# Tuning a minibinder against UPF0215 protein EB833_04840

The target is EB833_04840, a UPF0215 protein from an unclassified member of the Nitrososphaerota. The site combines a strand and its adjoining loop with the C-terminal helix, where hydrophobic side chains lie beside several arginines. The binder is a helical protein of 64 residues.

Target sequence: MRRLHAEKRGLRCLGIAESFAPRARTSTLAGVVMRRDGAVDGAVMGASTVSGSDATDSIASMHARLGRSDVSLTMVSGLVISMYNTVDVARLARLTGAPAIAVTWRESAGLEGAIRRHFAKPAAKLAECAALPRREAVRLRTGHTVLIARAGCPLDGARAALDAFTTHGAVPEPIRVARALARAVARR

Starting binder: MADLSEEDEELLRLFRNLYAMYRRDPNSPIIQAVVRPLKSSKSWSRMKELAKRIGLDELFKDIF

Modelled complex:
């Protein structure tokens, strides 16, 4: 896996975000490719199953469909998305051949209890969630703190990449644009 | 100009990003992969309406 160089002008981030309506069976995934200077030069759509286990494969498929060799890293909005669909960042990094960072903003209090209430047979989903890495707190140059899971890069590299793509607040720009695209496509 | 909702402002910002991408490569199959699902959503007609209201309907036609 290539070493992440967050200072490089050719740096490109694939930002992934979702949108789904209450009671939807699928979640709309959107991906945007953003250069370090903020310009968007790629986009791709995908889907995941609400309460399913296909998020990692869906995101990897979106990356593959872009047909790009110049995507330096993937930033995913969330670690558990689409109501208990986990993002396996280690597997995502392996499948894409580049570092992966799942970005979250709040502690996941009560996740085990929520899974037990949601699934009639919760054991497999509980094991899936228990296998997720511990999130690490990262203070951004904007003064905000995010909680991340990372693979394929050291913490310093992940922080540098997050700082490169976060102009204000706590949400990296590739994720902001991907959210806008996912919401727009999902609107009825 | 009439007040725009937060959703309308988000849609206009998305339109500007798509247009910037289109200007760089008008024939990109990647931009068409995004345009098709947008045309199937309620967002498409609202983006068209918003583009007309701010005088950018010709730019909208270039993409859609």
């Amino acid at each position: 896996m290539r070493r992440l160089h967050a200072e490089k002008r050719g740096l490109r981030c694939l930002g992934i975000a979702e949108s789904f309506a209450p009671r939807a069976r699928t979640s709309t995934l959107a991906g945007v490719v953003m250069r370090r200077d903020g310009a968007v030069d790629g986009a791709v759509m995908g889907a995941s199953t609400v309460s399913g286990s296909d998020a990692t494969d869906s995101i990897a498929s979106m990356h593959a469909r872009l047909g790009r060799s110049d995507v330096s890293l993937t930033m995913v909005s969330g670690l558990v998305i689409s109501m208990y669909n986990t993002v396996d960042v280690a597997r995502l990094a392996r499948l894409t051949g580049a570092p992966a960072i799942a970005v979250t903003w709040r502690e996941s209090a009560g996740l085990e209890g929520a899974i037990r209430r949601h699934f009639a047979k919760p054991a497999a989903k509980l094991a899936e969630c228990a296998a997720l890495p511990r999130r690490e707190a990262v203070r951004l140059r904007t003064g905000h703190t995010v909680l991340i899971a990372r693979a394929g890069c050291p913490l310093d590299g992940a922080r540098a990449a997050l700082d490169a793509f976060t102009t204000h607040g706590a949400v990296p720009e590739p994720i902001r644009v991907a959210r806008a695209l996912a919401r727009a496509v999902a609107r009825r | 100009m009439a007040d725009l909702s937060e959703e309308d402002e988000e849609l206009l910002r998305l339109f500007r990003n798509l247009y910037a991408m289109y200007r760089r490569d008008p024939n990109s199959p990647i931009i068409q992969a995004v345009v098709r699902p947008l045309k199937s959503s309620k967002s498409w007609s609202r983006m068209k309406e918003l583009a007309k209201r701010i005088g950018l309907d010709e730019l909208f036609k270039d993409i859609f």

However plausible, the structures and binding effects described here are computed, not measured.

At the start, binder helix 1 reaches from target Arg187 to Val40, while helix 2 spans target Ala43, Leu181, Ala184 and Val185. The following loop and the beginning of helix 3 hydrogen-bond to the backbone near the target's C-terminus. Each trial modifies the best design so far, called the parent, and is compared with it.

## Trial 1: Glu7Asp, Met21Lys, Lys42Glu

Predicted affinity for this variant drops sharply. In the parent, Glu7 rests against target Arg187, Met21 covers target Val40, Asp41 and Gly42, and Lys42 holds the target's last two residues. Burying a lysine's charge in place of methionine could be costly, but the variant has no reliable pose in which to check this.

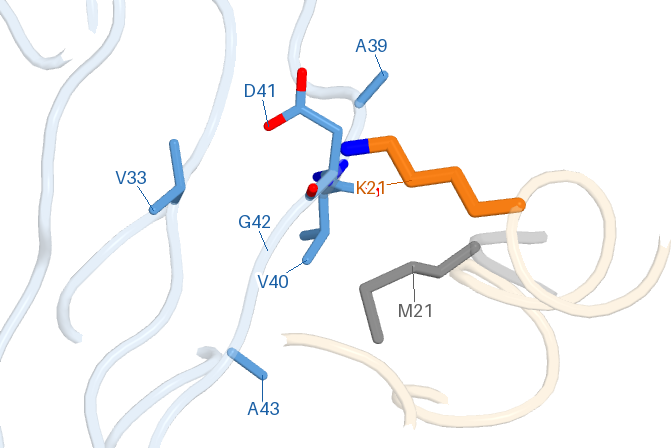
Met21Lys laid onto the parent's pose near target Val40, Asp41 and Gly42, with the old side chain gray, the new one orange and target residues blue. Here and below, any dashes link polar atoms that lie close in one sampled model; the discussion ignores those that don't recur across predictions.

## Trial 2: Leu14Ala, Val34Ile

This pair pushes predicted binding far downward. Binder Leu14 and Val34 converge on target Leu181 from different helices, also touching Ala180 and Ala43 respectively. Alanine probably leaves a hole in that hydrophobic cluster, although the new arrangement is uncertain.

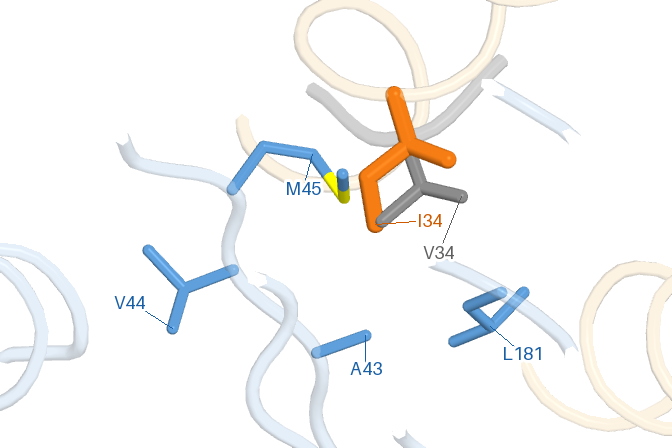
Val34Ile beside target Ala43, Met45 and Leu181.

## Trial 3: Glu10Ile, Pro37Leu

With these replacements, modelled binding suffers badly. The parent's Glu10 forms salt bridges with target Arg183 and Arg187, which isoleucine cannot make. Leucine also adds bulk in helix 2, where Pro37 meets target Val185. No convincing complex emerges, and either change could be responsible.

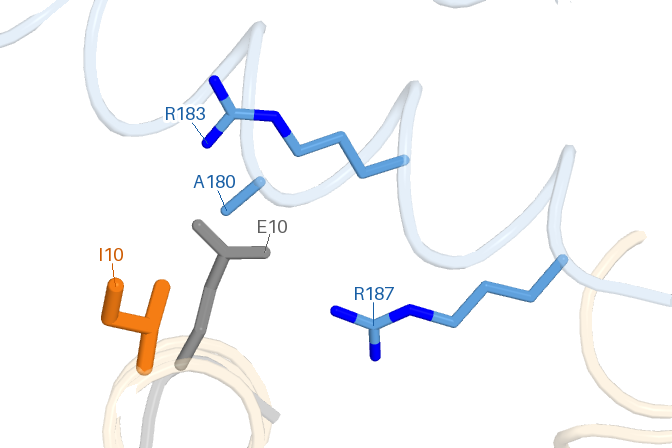
Glu10Ile laid onto the parent's pose, with target Ala180, Arg183 and Arg187.

## Trial 4: Glu7Asp, Ser43Asn

Computed binding deteriorates severely against the parent. Binder Ser43, at the start of helix 3, sits against target Ala184 and hydrogen-bonds to its backbone. Asparagine may be too large there, while Asp7 has less reach toward target Arg187, but without a settled pose both ideas are conjecture.

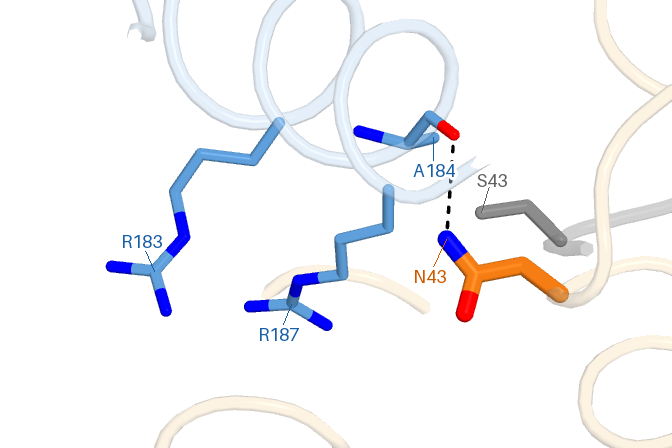
Ser43Asn near target Arg183, Ala184 and Arg187.

## Trial 5: Glu10Gln, Leu14Tyr, Lys42Glu

Predicted affinity falls steeply for this combination, which cannot be placed with confidence. Binder Gln10 lacks the charge that pairs with target Arg183 and Arg187, and Tyr14 brings a large ring to leucine's place on target Ala180 and Leu181. Any attraction between binder Glu42 and the target's terminal arginines apparently fails to compensate.

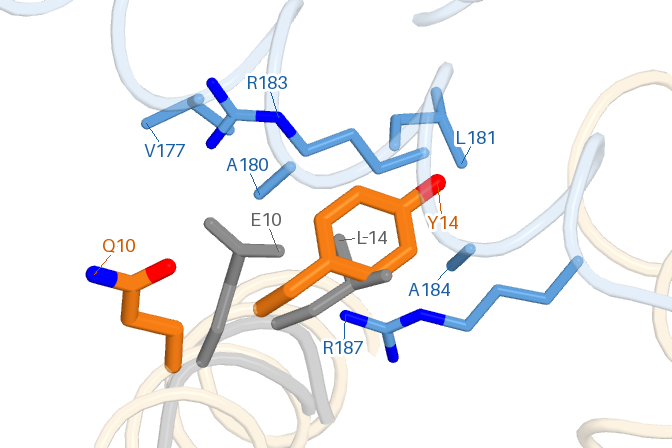
Glu10Gln and Leu14Tyr laid onto the parent's pose, with target Ala180, Leu181, Arg183 and Arg187.

## Trial 6: Leu14Phe, Pro37Ile

Basically, these replacements send expected binding far lower, leaving no dependable pose. Both remain hydrophobic, so shape is a plausible problem. Phenylalanine may fit target Ala180 and Leu181 less well than leucine, or branched isoleucine may crowd target Val185.

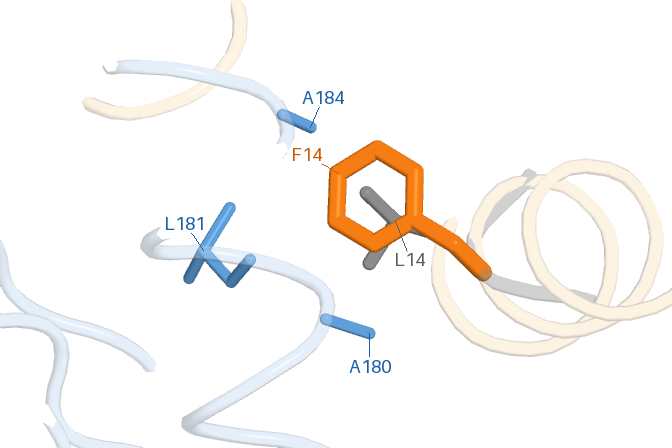
Leu14Phe laid onto the parent's pose, facing target Ala180, Leu181 and Ala184.

## Trial 7: Leu11His, Lys42Gln

Here predicted binding suffers heavily, and the binder's placement is unresolved. The parent's Leu11 only grazes target Ala184 and Arg187, while Lys42 hydrogen-bonds to the backbone of Arg187 and Arg188, as glutamine could in principle. These contacts do not explain so large a loss.

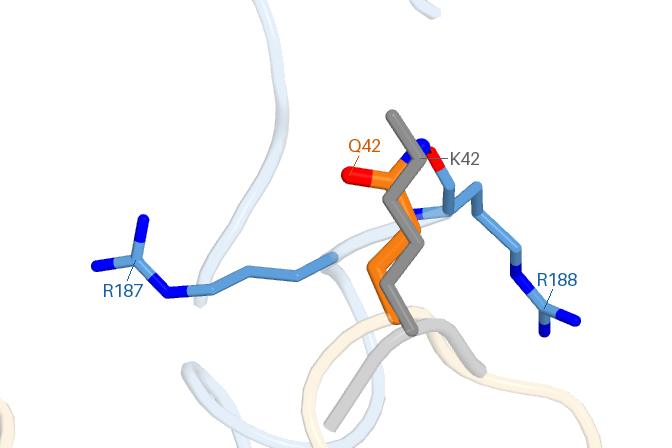
Lys42Gln beside target Arg187 and Arg188.

## Trial 8: Glu10Trp, Ser43Val

Against the parent, modelled binding is much weaker. Tryptophan cannot form salt bridges with target Arg183 and Arg187, and valine has no hydroxyl to offer the backbone of target Ala184. Either loss could matter, though no trustworthy pose is available. The starting design remains the parent.

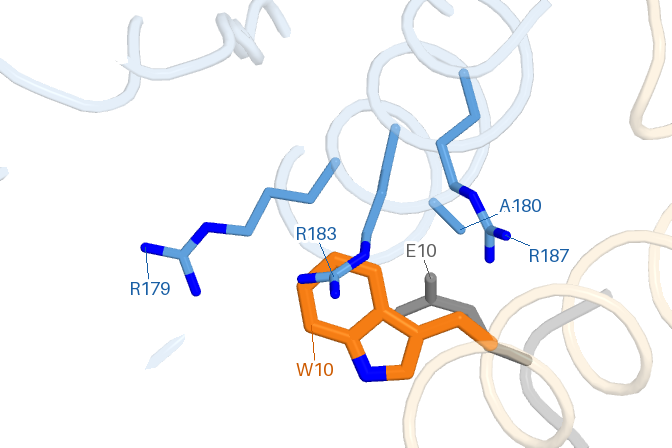
Glu10Trp among target Arg179, Ala180, Arg183 and Arg187.

## Trial 9: Asn17Lys, Ile30Thr

Predicted affinity for this variant rises greatly. In binder helix 1, Asn17 only brushes target Val40 and Val177, whereas the longer Lys17 lies against Val177 and hydrogen-bonds to the backbone of target Gly38. In helix 2, Ile30's contact with target Ala43 gives way to hydrogen bonds from Thr30 to the backbone of Asp41 and Gly42.

The neighbours adjust as well. Binder Ala33 picks up target Ala43 as Val34 releases it, Pro37 reaches target Met45, and Met21 leaves target Asp41 and Gly42. Giving the target's exposed backbone polar partners probably fixes the binder's position, though neither replacement can take sole credit. Both are carried forward.

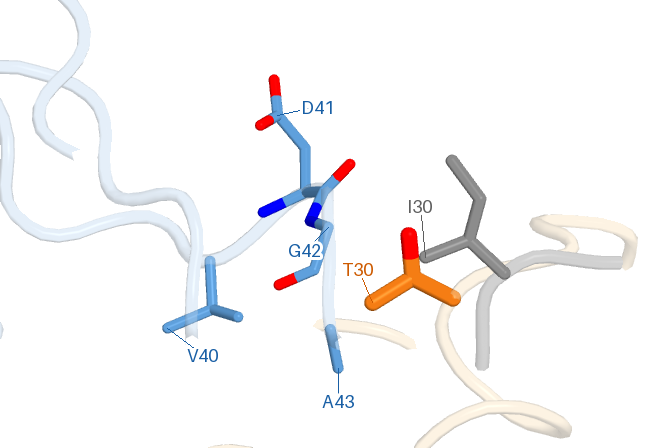
Ile30Thr with the old binder laid onto the new pose, alongside target Val40, Asp41, Gly42 and Ala43.

## Trial 10: Lys17Phe, Ser40Trp

This pair pushes computed binding downward. Binder Phe17 touches target Val40 and Val177 but cannot hydrogen-bond to Gly38, and Trp40, like the serine before it, hardly reaches target Arg188. The pose shifts, and Thr30 loses its bond to target Asp41. Binder Arg13 gains a salt bridge with target Glu173, seemingly too little to offset the lost backbone bonds.

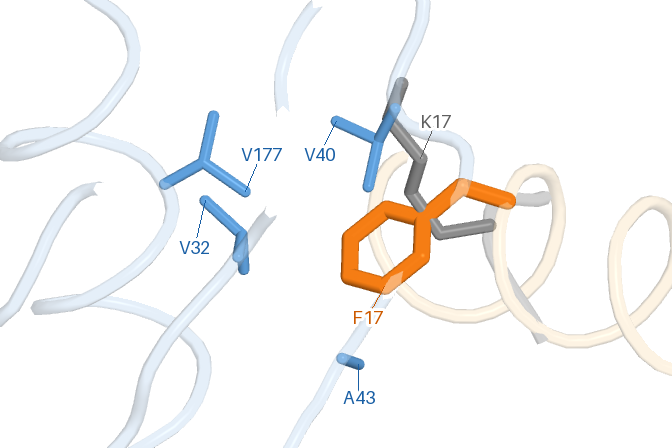
Lys17Phe with the old binder laid onto the new pose, near target Val40 and Val177.

## Trial 11: Glu10Leu, Ala33Tyr, Lys42Asp

With this set, predicted binding suffers greatly. The binder shifts: Leu10 meets target Arg176 instead of Ala180 and Arg183, and Tyr33 only skims target Met45 where alanine sat on Ala43. Asp42 stays against target Arg187 and Arg188 but lacks the main-chain hydrogen bond.

Binder Lys17 also loses target Gly38 and Val177. Helix 1 appears to slide out of register, despite a new salt bridge between its Glu6 and target Arg176.

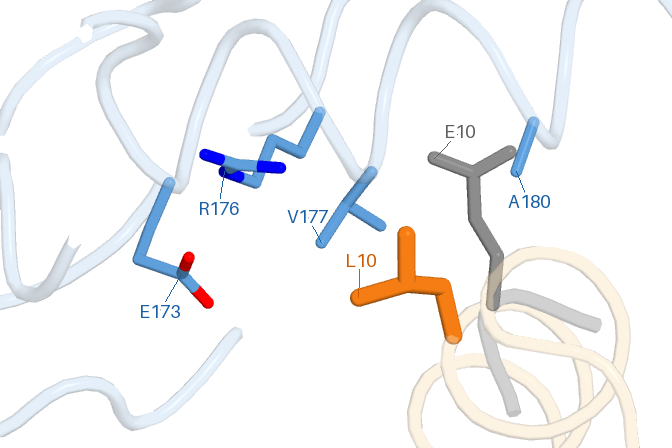
Glu10Leu with the old binder laid onto the new pose, near target Arg176, Val177 and Ala180.

## Trial 12: Lys17Phe, Ser41Glu

Modelled binding deteriorates sharply relative to the parent, and no clear pose results. Phe17 again removes the group that bonds to target Gly38. In the binder's loop, glutamate adds bulk and charge where Ser41 touches target Val185 and bonds to the Ala184 backbone, which may explain why the loss exceeds that in trial 10.

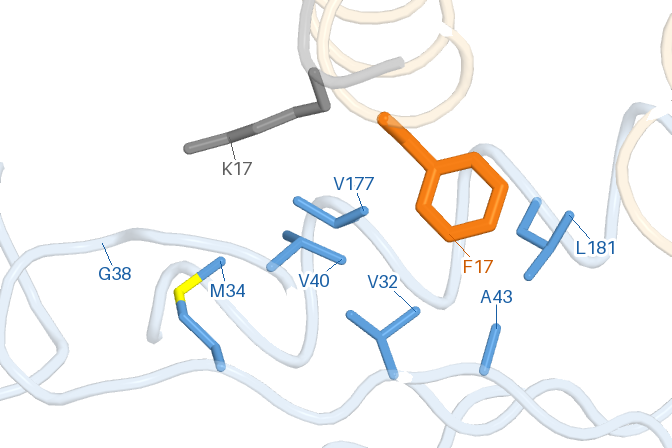
Lys17Phe among target Gly38, Val40, Val177 and Leu181.

## Trial 13: Glu10Asp, Met21Arg, Leu38Pro

Predicted affinity plunges for this variant, and its geometry is uncertain. Proline is a natural suspect, since it can distort helix 2 and removes a leucine touching target Leu181, Ala184 and Val185. However, binder Arg21 also introduces charge by target Val40, and Asp10 shortens the acid facing target Arg183.

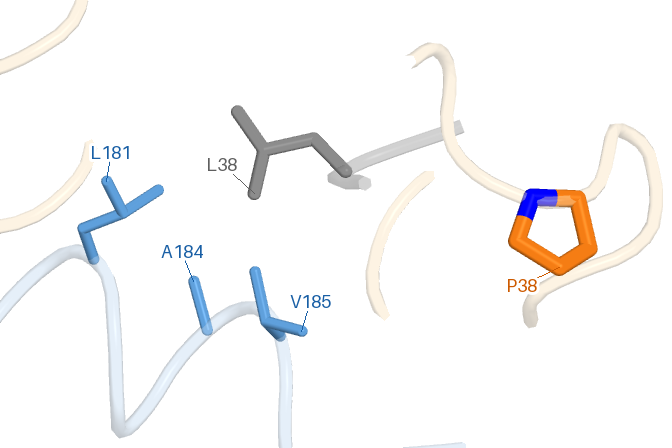
Leu38Pro laid onto the parent's pose, opposite target Leu181, Ala184 and Val185.

## Trial 14: Glu7Ala, Glu10Asp, Arg13Leu

Together, these helix 1 replacements push expected binding upward. Ala7 still touches target Arg187 but gives up its salt bridge, while Asp10 pairs with both Arg183 and Arg187, where the parent's Glu10 pairs only with Arg183. Arg13 has no steady partner, whereas Leu13 settles against target Arg176 and Val177.

Added hydrophobic contact and one less arginine facing a basic helix could explain the gain, which comes despite binder Ser41 losing its bond to target Ala184. The contributions cannot be separated, and all three replacements enter the new parent.

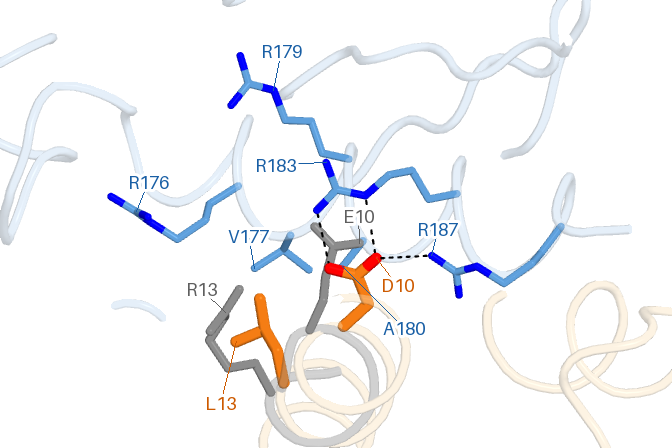
Glu10Asp and Arg13Leu with target Arg176, Val177, Arg183 and Arg187.

## Trial 15: Val34Ile, Leu38Ile, Lys42Ala

Predicted binding is essentially unaffected by this set. Binder Ile34 makes fuller contact with target Ala43 and Leu181 than valine does, Ile38 keeps Leu181, and Ala42 still touches target Arg188. Binder Ser41 regains its bond to target Ala184. These modest adjustments bring no net benefit, so the parent stays.

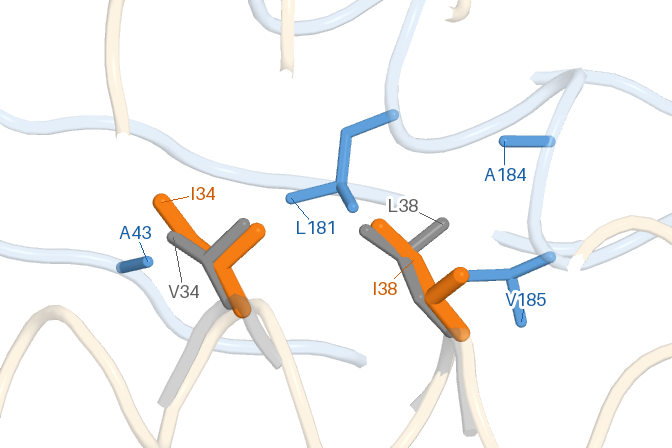
Leu38Ile and Val34Ile around target Ala43, Leu181, Ala184 and Val185.

## Trial 16: Ala2Gly, Val34Ile, Lys42Ala

Computed binding holds about level with the parent, which is retained. Binder position 2 has no lasting target contact either way, and Ile34 and Ala42 repeat their contacts from trial 15. Binder Arg24 exchanges a like-charge approach to target Arg35 for a bond to the Val40 backbone. Both trials suggest that this parent does not need the lysine side chain at 42.

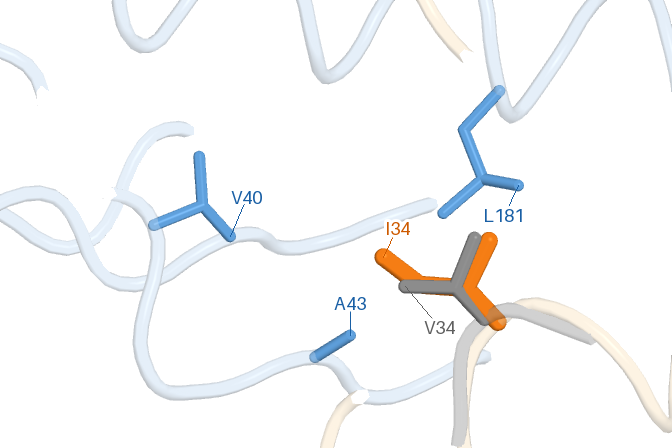
Val34Ile near target Val40, Ala43 and Leu181.

## Trial 17: Lys17Met, Thr30Ile, Leu38Tyr

Predicted affinity falls far below the parent's, with no credible pose. Methionine and isoleucine lack the polar groups with which Lys17 and Thr30 bond to target Gly38, Asp41 and Gly42. That agrees with trial 9, although binder Tyr38 might also crowd target Leu181.

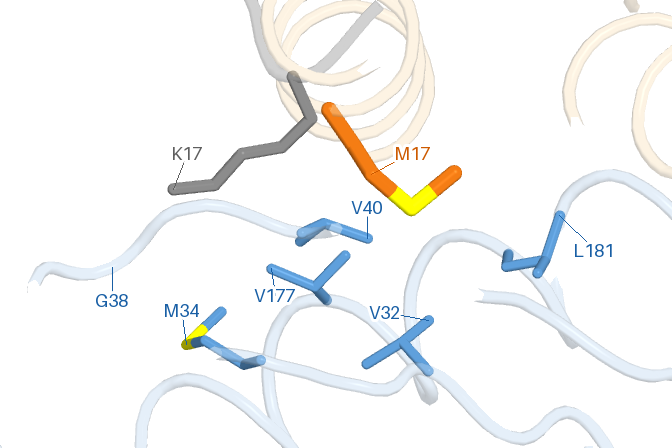
Lys17Met beside target Gly38, Val40 and Val177.

## The resulting design and what the target wants

The best design comes from trial 14 and carries Glu7Ala, Glu10Asp, Arg13Leu, Asn17Lys and Ile30Thr. It is predicted to bind far better than the start, with a confidently modelled interface.

Final binder: MADLSEADEDLLLLFRKLYAMYRRDPNSPTIQAVVRPLKSSKSWSRMKELAKRIGLDELFKDIF

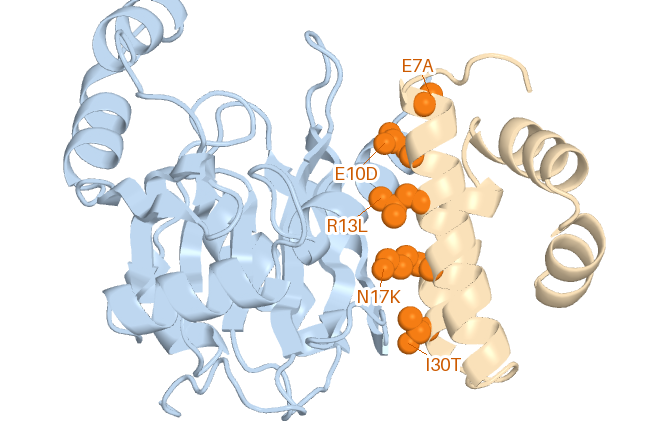
The final complex, with the target pale blue, the binder pale orange and side chains that differ from the start as orange spheres.

The predictions favor a hydrophobic centre with polar anchors on either side. At the target's loop and strand, they favor hydrogen-bonding side chains: a long lysine at binder position 17 for Gly38, and a compact threonine at 30 for Asp41 and Gly42. At the target's helix, they favor an acid at binder position 10 facing Arg183 and Arg187, and a small serine at 43 against the Ala184 backbone.

Between these anchors, binder Leu13, Leu14 and Leu38 cover target Val177, Ala180 and Leu181, while binder Met21, Ala33 and Pro37 cover target Val40, Ala43, Met45 and Val185. Isoleucine at binder positions 34 and 38 and alanine at 7 and 42 appear tolerated.

Because replacements always come in groups, the cautions are inferences. The predictions argue against removing the acid at binder position 10, making 17 or 30 purely hydrophobic, shrinking Leu14, putting aromatic rings at 14, 33 or 38, adding charge at 21 or 41, and introducing proline at 38.